# Mutating a minibinder against YceD

A glutamate sits among the leucines of a helix in YceD, placing a negative charge beside a hydrophobic surface. The target was this protein, the large ribosomal RNA subunit accumulation protein of a Gammaproteobacteria bacterium, and the binder was a 74-residue minibinder. All structures and outcomes here were predicted by computation, not measured.

Target sequence: MLKKLPERVDFLKQVEKGASYEGVWPVARFERLAEIICSNRGEVRAKLKFAIRAGTPSLDGRVQAELELSCQRCLDPVKQSVESDFRFGLVANEAEADLLPKEFEPLLVSDGEQSLLQLVEDELLLSLPIVARHEGECSDILLKHKDNDSPQQDTHRPFAGLKDLIR

Starting binder: MKLRVRVNKDIEIVVSAYIGKNYALFRIRVLKDDEIVYRRRFVRRYPGPVSEEEVIKEMERYLEKEIEKILENQ

Predicted structure:
């Protein structure tokens, strides 16, 4: 039913065209995701809009998938619906990123074609729940870790790529 | 993986992470009344493979930083 989406495009040229996409990628095309799921069958659905929004080159989108993940406790597969909405402001450098309206997540772009597939894969990976533990939410476990943690052990974390919204 | 903490009845923070080979992706979202009012993405690169425990500690540091900002503005 849905058309196959392009895997690479020139993001800025798509903004110039005001391009919109609605379609699918096979789950099997996502190499990093395949390393953590039980089955590579199925499709990732996406709706994508390249536009100028309030003077900002942007990429808005929603991605959806049903993925099979392994439960860490019982090792059986569990189906997980994954959905992510995003609103990127396309910028050439960190200075431009600092000027974006707060509603945009900065995304550094360069000339030429860039991988739309990898961008969507990042969104899927970041949207995965902690399904490997069928008990309690992740926050319960992390709060217990927080009580035992030394504050600010890694005070240099802003020095690495954490300051840069580089992909 | 996600870390979700409710700061008060109105505000919730979600920190997400993906553990790559020699890097981790982080995403912070702050929600007010279930509407996202702040979002940012960070990449941290490591000299070698990174453990889940290291990434969780980093997620907690991002969370603590955002909690402090919220409490200071209250």
């Amino acid at each position: 039913m849905l058309k196959k989406l392009p895997e690479r495009v020139d993001f800025l040229k798509q903004v110039e065209k005001g391009a919109s996409y609605e379609g699918v990628w096979p789950v099997a095309r996502f190499e990093r995701l395949a390393e953590i799921i039980c089955s590579n069958r199925g499709e990732v659905r996406a709706k994508l809009k390249f536009a100028i929004r309030a003077g900002t080159p942007s990429l808005d989108g929603r991605v959806q998938a049903e993925l099979e993940l392994s439960c860490q406790r019982c090792l059986d597969p569990v189906k997980q619906s994954v959905e992510s909405d995003f609103r990127f402001g396309l910028v050439a450098n960190e200075a431009e990123a600092d000027l974006l309206p707060k509603e945009f997540e900065p995304l550094l772009v360069s000339d030429g074609e860039q991988s739309l597939l990898q961008l969507v894969e990042d969104e899927l990976l970041l949207s995965l729940p902690i399904v490997a533990r069928h008990e309690g939410e992740c926050s319960d476990i992390l709060l217990k870790h927080k009580d035992n943690d030394s504050p600010q052990q890694d005070t240099h974390r802003p020095f690495a790529g954490l300051k840069d919204l580089i992909r | 993986m996600k870390l979700r903490v409710r700061v008060n009845k109105d505000i919730e923070i979600v920190v997400s992470a993906y553990i790559g080979k020699n890097y981790a992706l982080f995403r912070i979202r702050v929600l007010k009344d279930d509407e996202i009012v702040y979002r940012r993405r960070f990449v941290r690169r490591y000299p070698g493979p990174v453990s889940e425990e290291e990434v969780i500690k980093e997620m907690e540091r991002y969370l603590e930083k955002e909690i402090e900002k919220i409490l200071e503005n209250q």

That glutamate, target Glu123, initially formed salt bridges with binder Arg27 and Arg41. Nearby, the binder's strands lay against target Leu125 and Leu126. Each candidate was compared with its parent, the best design up to that point.

## M1L/R27E

Binder Met1, on strand 1, grazed target Ile130, while Arg27, on strand 3, paired with target Glu123 and rested on Leu126. Placed in the parent, M1L/R27E shifted predicted binding sharply for the worse. No reliable pose emerged. Facing Glu123 with another carboxylate was the likely cause, though neither mutation was tested alone.

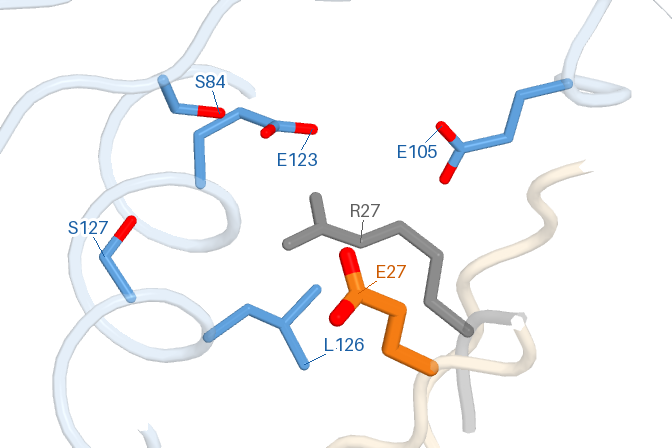
R27E near target Glu105, Glu123 and Leu126, with the old side chain gray, the new one orange and target residues blue. These views use one predicted model apiece and draw its polar contacts as dashes; some don't hold up in repeat predictions, and the text doesn't count them.

## R41E/V43L

On binder strand 4, Arg41 bridged to target Glu105 and Glu123 and lay against Phe88; Val43 had no lasting contact. The pair appeared to impair modelled binding severely. The binder could not be placed with confidence, plausibly because the target's glutamates repelled the reversed charge.

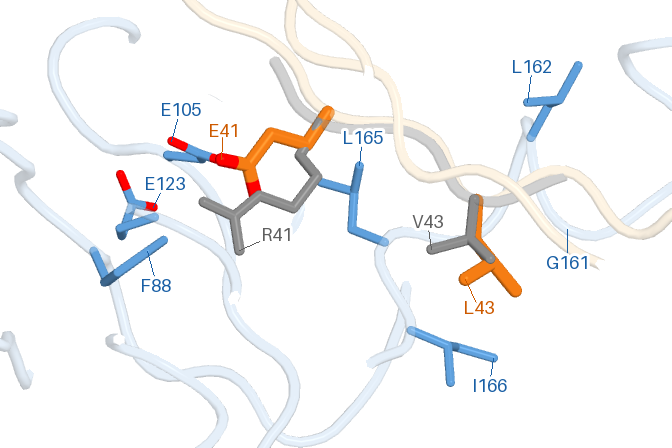
R41E/V43L laid onto the parent's pose, with target Phe88, Glu105, Glu123 and Leu165.

## Y18W

Binder Tyr18, on strand 2, rested against target Leu125. With Y18W applied, predicted binding stayed about flat, and the parent was kept. Tryptophan retained that contact, suggesting that either ring could cover the leucine. The pose moved, and binder Arg29 lost its hydrogen bond to the backbone of target Asp85.

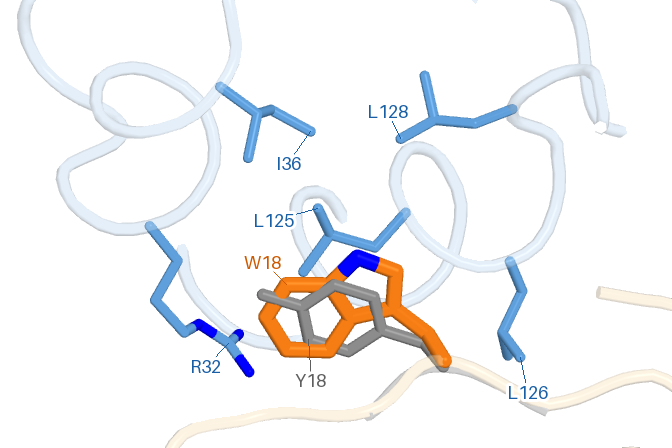
Y18W near target Arg32, Ile36 and Leu125, with the parent laid onto the new pose.

## R39G

Binder Arg39, on strand 4, leaned on target Glu105 without forming a salt bridge. R39G shifted predicted binding strongly in the binder's favor, and this candidate became the parent. Glycine only skimmed the target, but in the altered pose binder Met1 made a backbone hydrogen bond with target Leu128, and binder Arg29 paired with target Glu105. Removing a bulky side chain may have let the sheet settle more favorably.

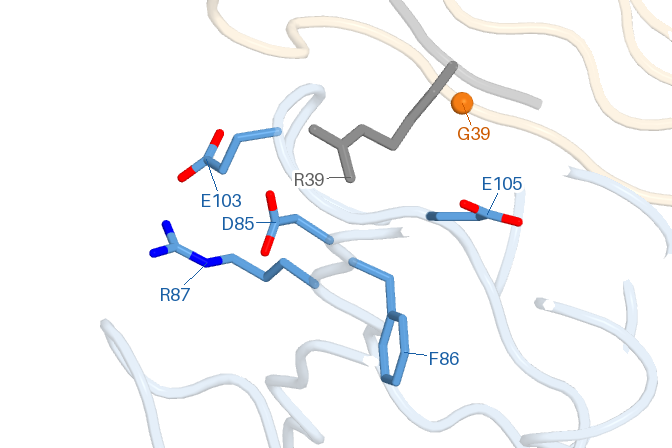
R39G beside target Asp85, Arg87, Glu103 and Glu105.

## S16N/V37I/R41K

Binder Ser16, on strand 2, touched target Leu126, and Val37, on strand 4, brushed target Lys102 and Glu103. Binder Arg41 still met target Phe88, Glu105 and Glu123. The mutations appeared to have little effect on computed binding and were set aside. Lys41 kept the bridge to Glu123, while binder Arg27 took over the one to Glu105. Asn16 hardly reached Leu126 and binder Met1 lost its backbone bond, so gains and losses may have cancelled.

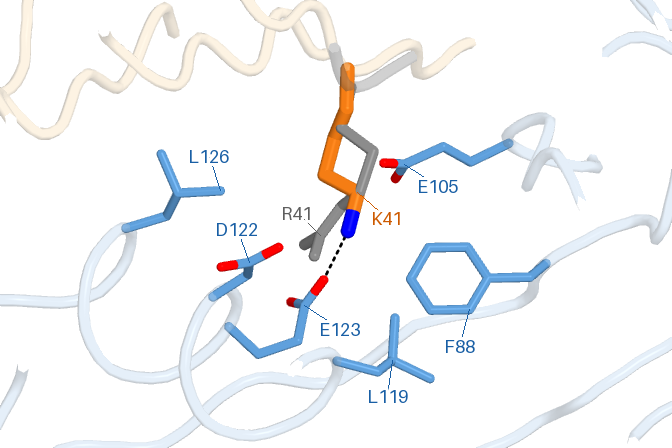
R41K among target Phe88, Glu105 and Glu123, with the parent laid onto the new pose.

## A17I/R27K/R29V

Binder Ala17, on strand 2, grazed target Leu125 and Leu126. On strand 3, Arg27 paired with target Glu123, and Arg29 engaged target Glu105 and the Asp85 backbone. When these mutations were applied, predicted binding went down. Lys27 paired with Glu105 instead of Glu123, and Val29 made no stable contact. The lost polar interactions probably outweighed new packing by binder Val5 and Val7.

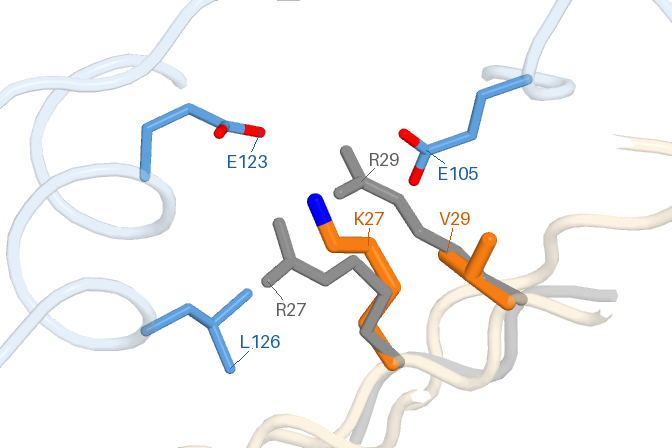
R27K/R29V near target Glu105, Glu123 and Leu126, with the parent laid onto the new pose.

## Y18H/R29E/Y38L

Binder Tyr18 covered target Ile36 and Leu125, binder Arg29 held target Asp85 and Glu105, and Tyr38, on strand 4, skimmed target Lys102. Together the mutations caused a large unfavorable shift in modelled binding. His18 kept only Leu125, Glu29 disengaged, and Leu38 remained peripheral. An acid replacing a partner of Glu105 was a plausible cause, alongside reduced packing by the smaller ring.

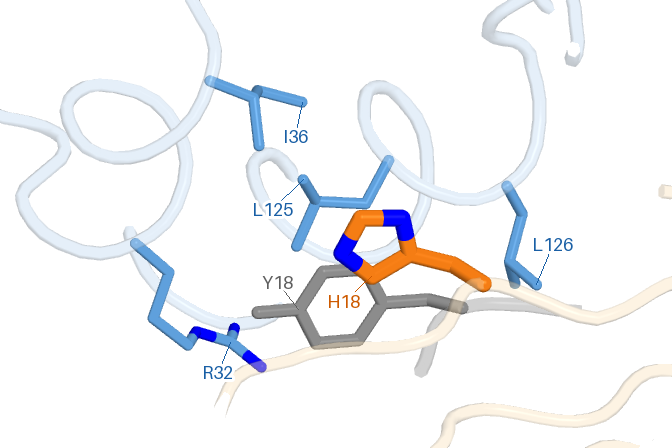
Y18H beside target Arg32, Ile36 and Leu125.

## M1I/Y18F/R29L

Binder Met1 bonded to the backbone of target Leu128 and lay against Ile130. Binder Tyr18 met target Ile36 and Leu125, and binder Arg29 met target Asp85 and Glu105. This combination appeared to impair predicted binding greatly. It gave no dependable pose to interpret, but every candidate that replaced Arg29 fared worse, suggesting that its charge mattered.

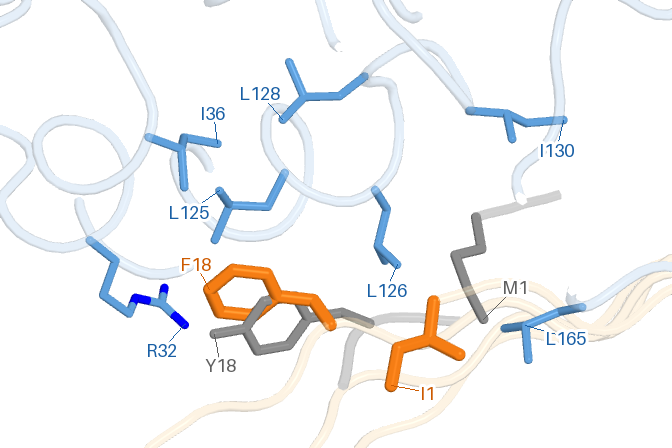
Y18F and M1I with target Ile36, Leu125, Leu128 and Ile130.

## Y18W/V37I/R41K

Binder Tyr18 lay on target Ile36 and Leu125, binder Val37 brushed target Lys102 and Glu103, and binder Arg41 bridged target Glu105 and Glu123. With these mutations, predicted binding went up, and all were carried forward.

Trp18 packed against target Arg32 and Leu125, while Ile37 stayed marginal. Lys41 kept the Glu123 bridge, reached target Leu126 and hydrogen-bonded through its backbone to Glu105, which also paired with binder Arg27. Y18W had been neutral in an earlier parent, as had V37I/R41K alongside S16N, so the benefit seemed to depend on context.

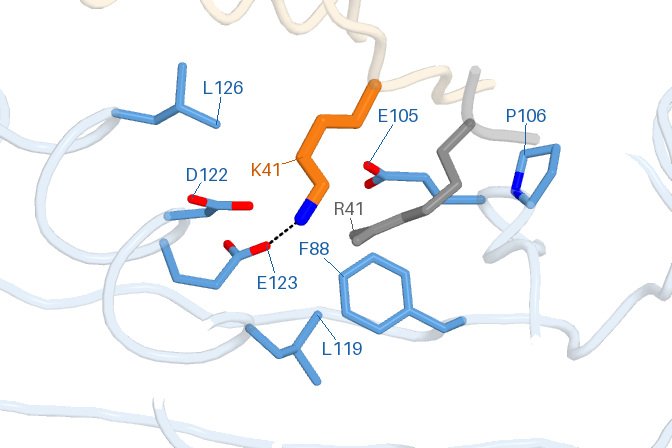
R41K among target Glu105, Glu123 and Leu126.

## M1W/R40M

Binder Met1 contacted target Leu128 and Ile130, while Arg40, on strand 4, paired with target Asp98 and rested on Pro106. In the parent, M1W/R40M shifted computed binding unfavorably. Trp1 preserved the methionine's contacts and Met40 still met Pro106, but the Asp98 bridge disappeared. That loss was a likely contributor, although binder Trp18 also left target Arg32.

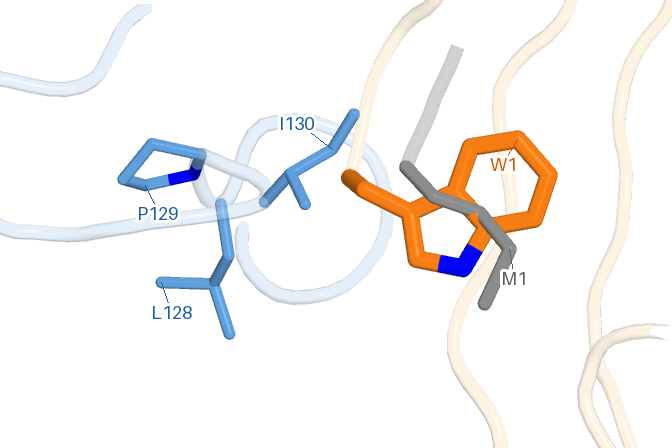
M1W beside target Leu128, Pro129 and Ile130, with the parent laid onto the new pose.

## M1I/K2E/E60P

Binder Met1 held the backbone of target Leu128, and its neighbor Lys2 grazed target Leu126 and Ile130. Glu60, in the binder's helix, had no persistent contact. The set appeared to weaken predicted binding severely. Glu2 packed against Ile130, but Ile1 lost the backbone bond and binder Arg29 lost its bridge to target Glu105. Proline, which lacks the amide hydrogen a helix needs, may also have distorted the binder.

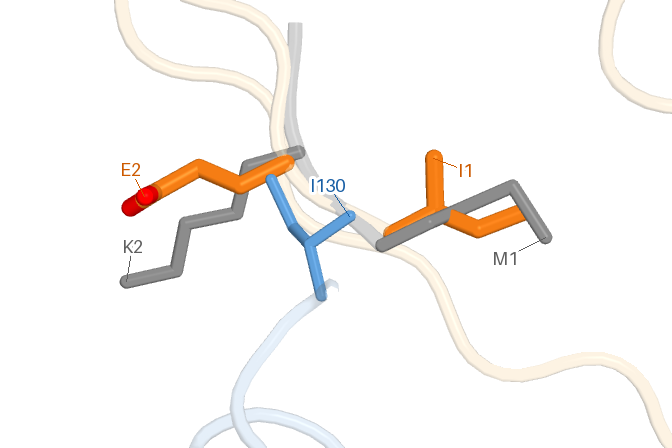
K2E and M1I near target Ile130, with the parent laid onto the new pose.

## S16N/E52M

Binder Ser16 now only brushed target Leu126, and Glu52, in the binder's helix, just reached target Ile130. Once S16N/E52M was applied, modelled binding rose, making this the parent. Asn16 packed against Leu126 and hydrogen-bonded to its backbone, whereas Met52 had no steady partner. The pose adjusted, bringing binder Leu3 onto target Pro158 and binder Val7 onto target Lys163 and Ile166. The longer amide side chain may have helped, but neither mutation was isolated.

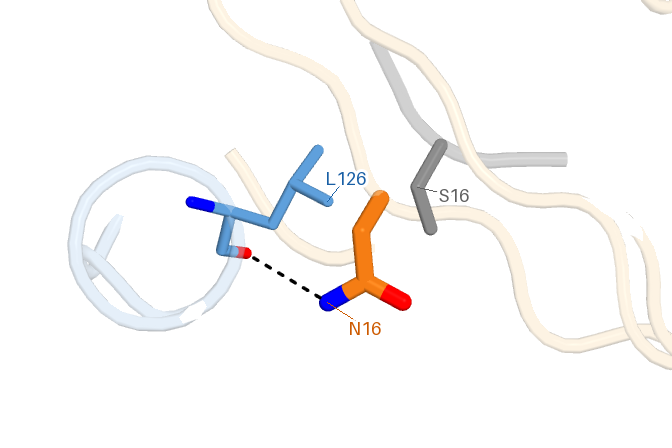
S16N beside target Leu126.

## R40Q

Binder Arg40 formed salt bridges with target Glu94 and Asp98 in this parent. R40Q moved predicted binding in the unfavorable direction. Glutamine merely grazed target Glu105, and some distant packing against target Pro158, Lys163 and Ile166 was lost. A neutral polar side chain apparently could not replace a cation at this acidic patch.

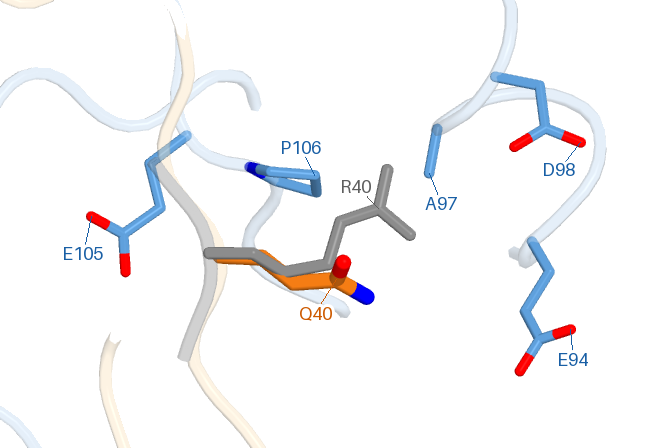
R40Q near target Glu94, Asp98 and Glu105.

## K41R/E64M

Binder Lys41 paired with target Glu123 and touched Leu126; Glu64, in the binder's helix, lay against target Leu165. The pair appeared to damage computed binding badly. Yet Arg41 bridged to target Glu105, Asp122 and Glu123, and Met64 met target Gly161, Leu162 and Leu165. Binder Ile11 and Gln74 lost contacts, but the interface changes did not explain so large a decline.

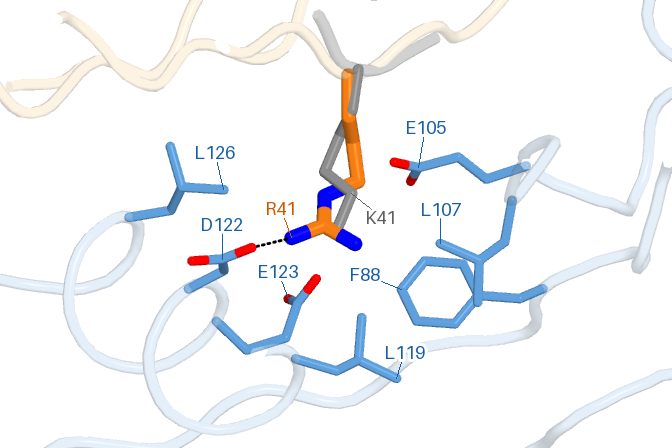
K41R among target Phe88, Glu105, Asp122 and Glu123.

## I11V

Binder Ile11, on strand 2, rested on target Ile166. With I11V applied, predicted binding stayed roughly level, and the parent was retained. Valine reached the same residue, so the extra methyl group seemed dispensable. Binder Gln74 lost its hydrogen bond to target Lys102 at no evident cost.

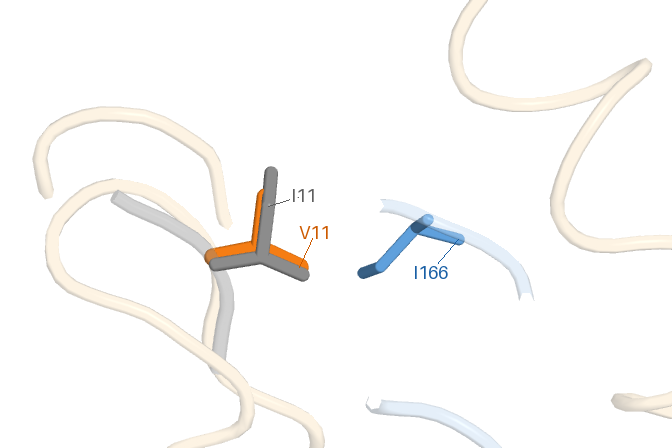
I11V beside target Ile166.

## L3E/L25Q/K41F

Binder Leu3, on strand 1, covered target Pro158 and Phe159, and Leu25, on strand 3, met target Asp122 and Leu126. Binder Lys41 paired with target Glu123. Introducing these mutations shifted predicted binding steeply downward. No trustworthy pose remained. Polar groups at hydrophobic contacts and the loss of a positive charge could each have contributed.

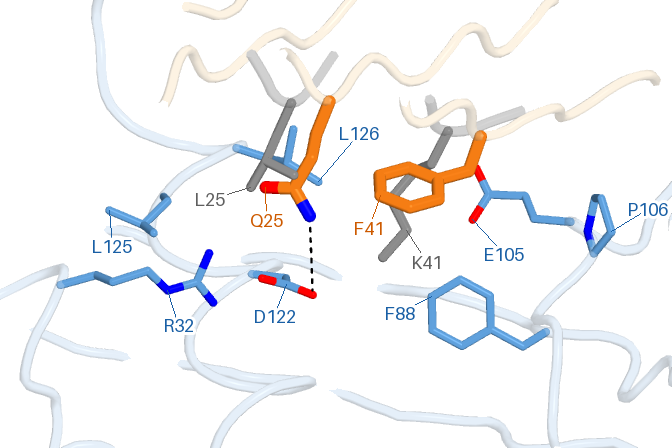
K41F and L25Q with target Phe88, Glu105, Asp122 and Leu126.

## K41A

Binder Lys41 offered its charge to target Glu123 while packing against Leu126. K41A appeared to impair modelled binding severely. Alanine lost these interactions and only skimmed target Glu105. This single mutation isolated the importance of the lysine, probably for both its charge and its reach.

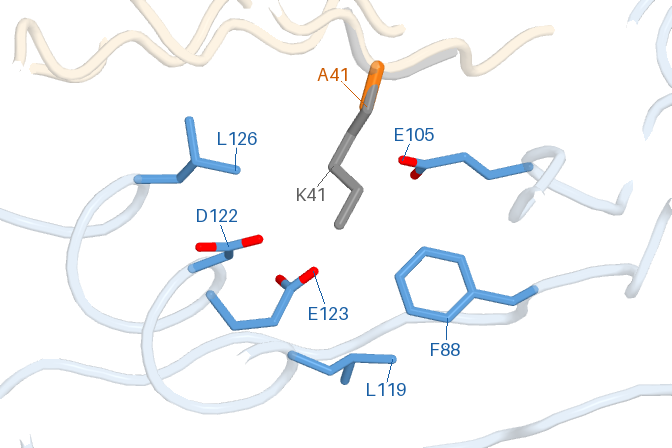
K41A near target Glu105, Glu123 and Leu126.

## L63F/I67K

In the binder's helix, Leu63 touched target Phe159 and Leu162, and Ile67 touched target Leu165 and Ile166. With both replaced, predicted binding held about steady, and the parent stayed. Phe63 packed against target Pro158 and Phe159, while Lys67 hydrogen-bonded to the backbone of target Thr155. The pose moved, and new contacts seemingly offset those given up by binder Val5 and Val7.

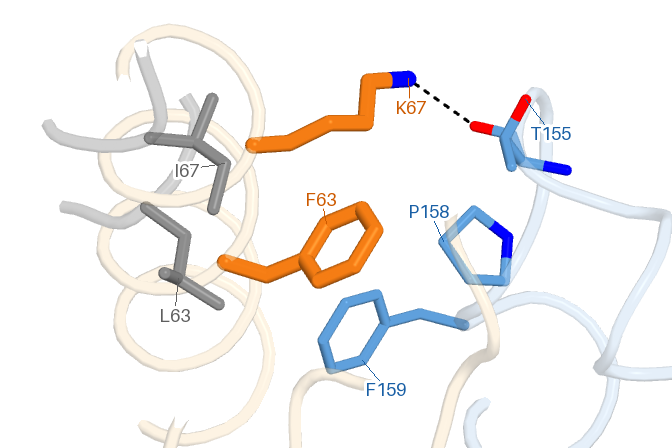
L63F/I67K near target Thr155, Pro158 and Phe159, with the parent laid onto the new pose.

## S16N/Y18W/V37I/R39G/R41K/E52M

The best design overall carried these mutations. Its interface was modelled with confidence, and it was predicted to bind far better than the starting binder.

Final binder: MKLRVRVNKDIEIVVNAWIGKNYALFRIRVLKDDEIIYGRKFVRRYPGPVSMEEVIKEMERYLEKEIEKILENQ

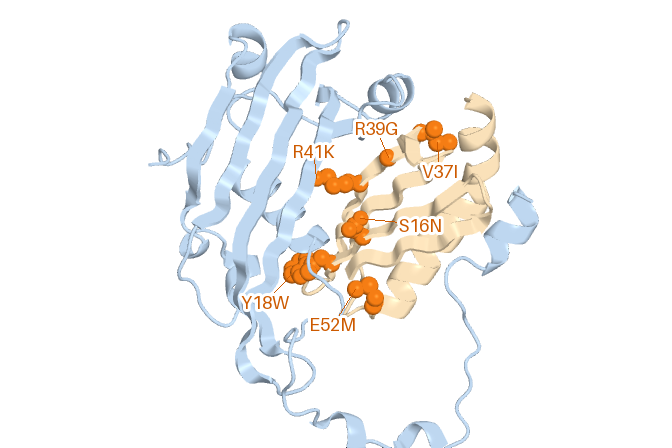
The final complex, with the target pale blue, the binder pale orange and side chains that differ from the start as orange spheres.

## What YceD asked of a binder

The predictions favored long, positively charged side chains facing the target's acids. Binder Lys41 paired with target Glu123, binder Arg40 with target Glu94 and Asp98, binder Arg27 with target Glu105 and Glu123, and binder Arg29 with target Glu105. Single mutations supported Lys41 and Arg40, whereas the evidence for Arg27 and Arg29 came from combinations. Binder position 39 was the exception, where glycine did far better than arginine.

Beside those charges, the favored design covered target Leu125 and Leu126 with an aromatic ring at binder position 18 and leucine at 25. Binder Asn16 and the Met1 backbone supplied hydrogen bonds to the target's main chain. Nonpolar binder residues, including Leu3, Val7, Ile11, Leu63 and Ile67, enclosed the target's stretch from Pro158 to Ile166, where some substitution was tolerated.

The predictions argued against acids at binder positions 27, 29 and 41, and against removing the charge at 40 or 41. Less directly, they disfavored proline in the helix and polar residues at 3 and 25. They also gave no assurance that adding contacts would improve a design.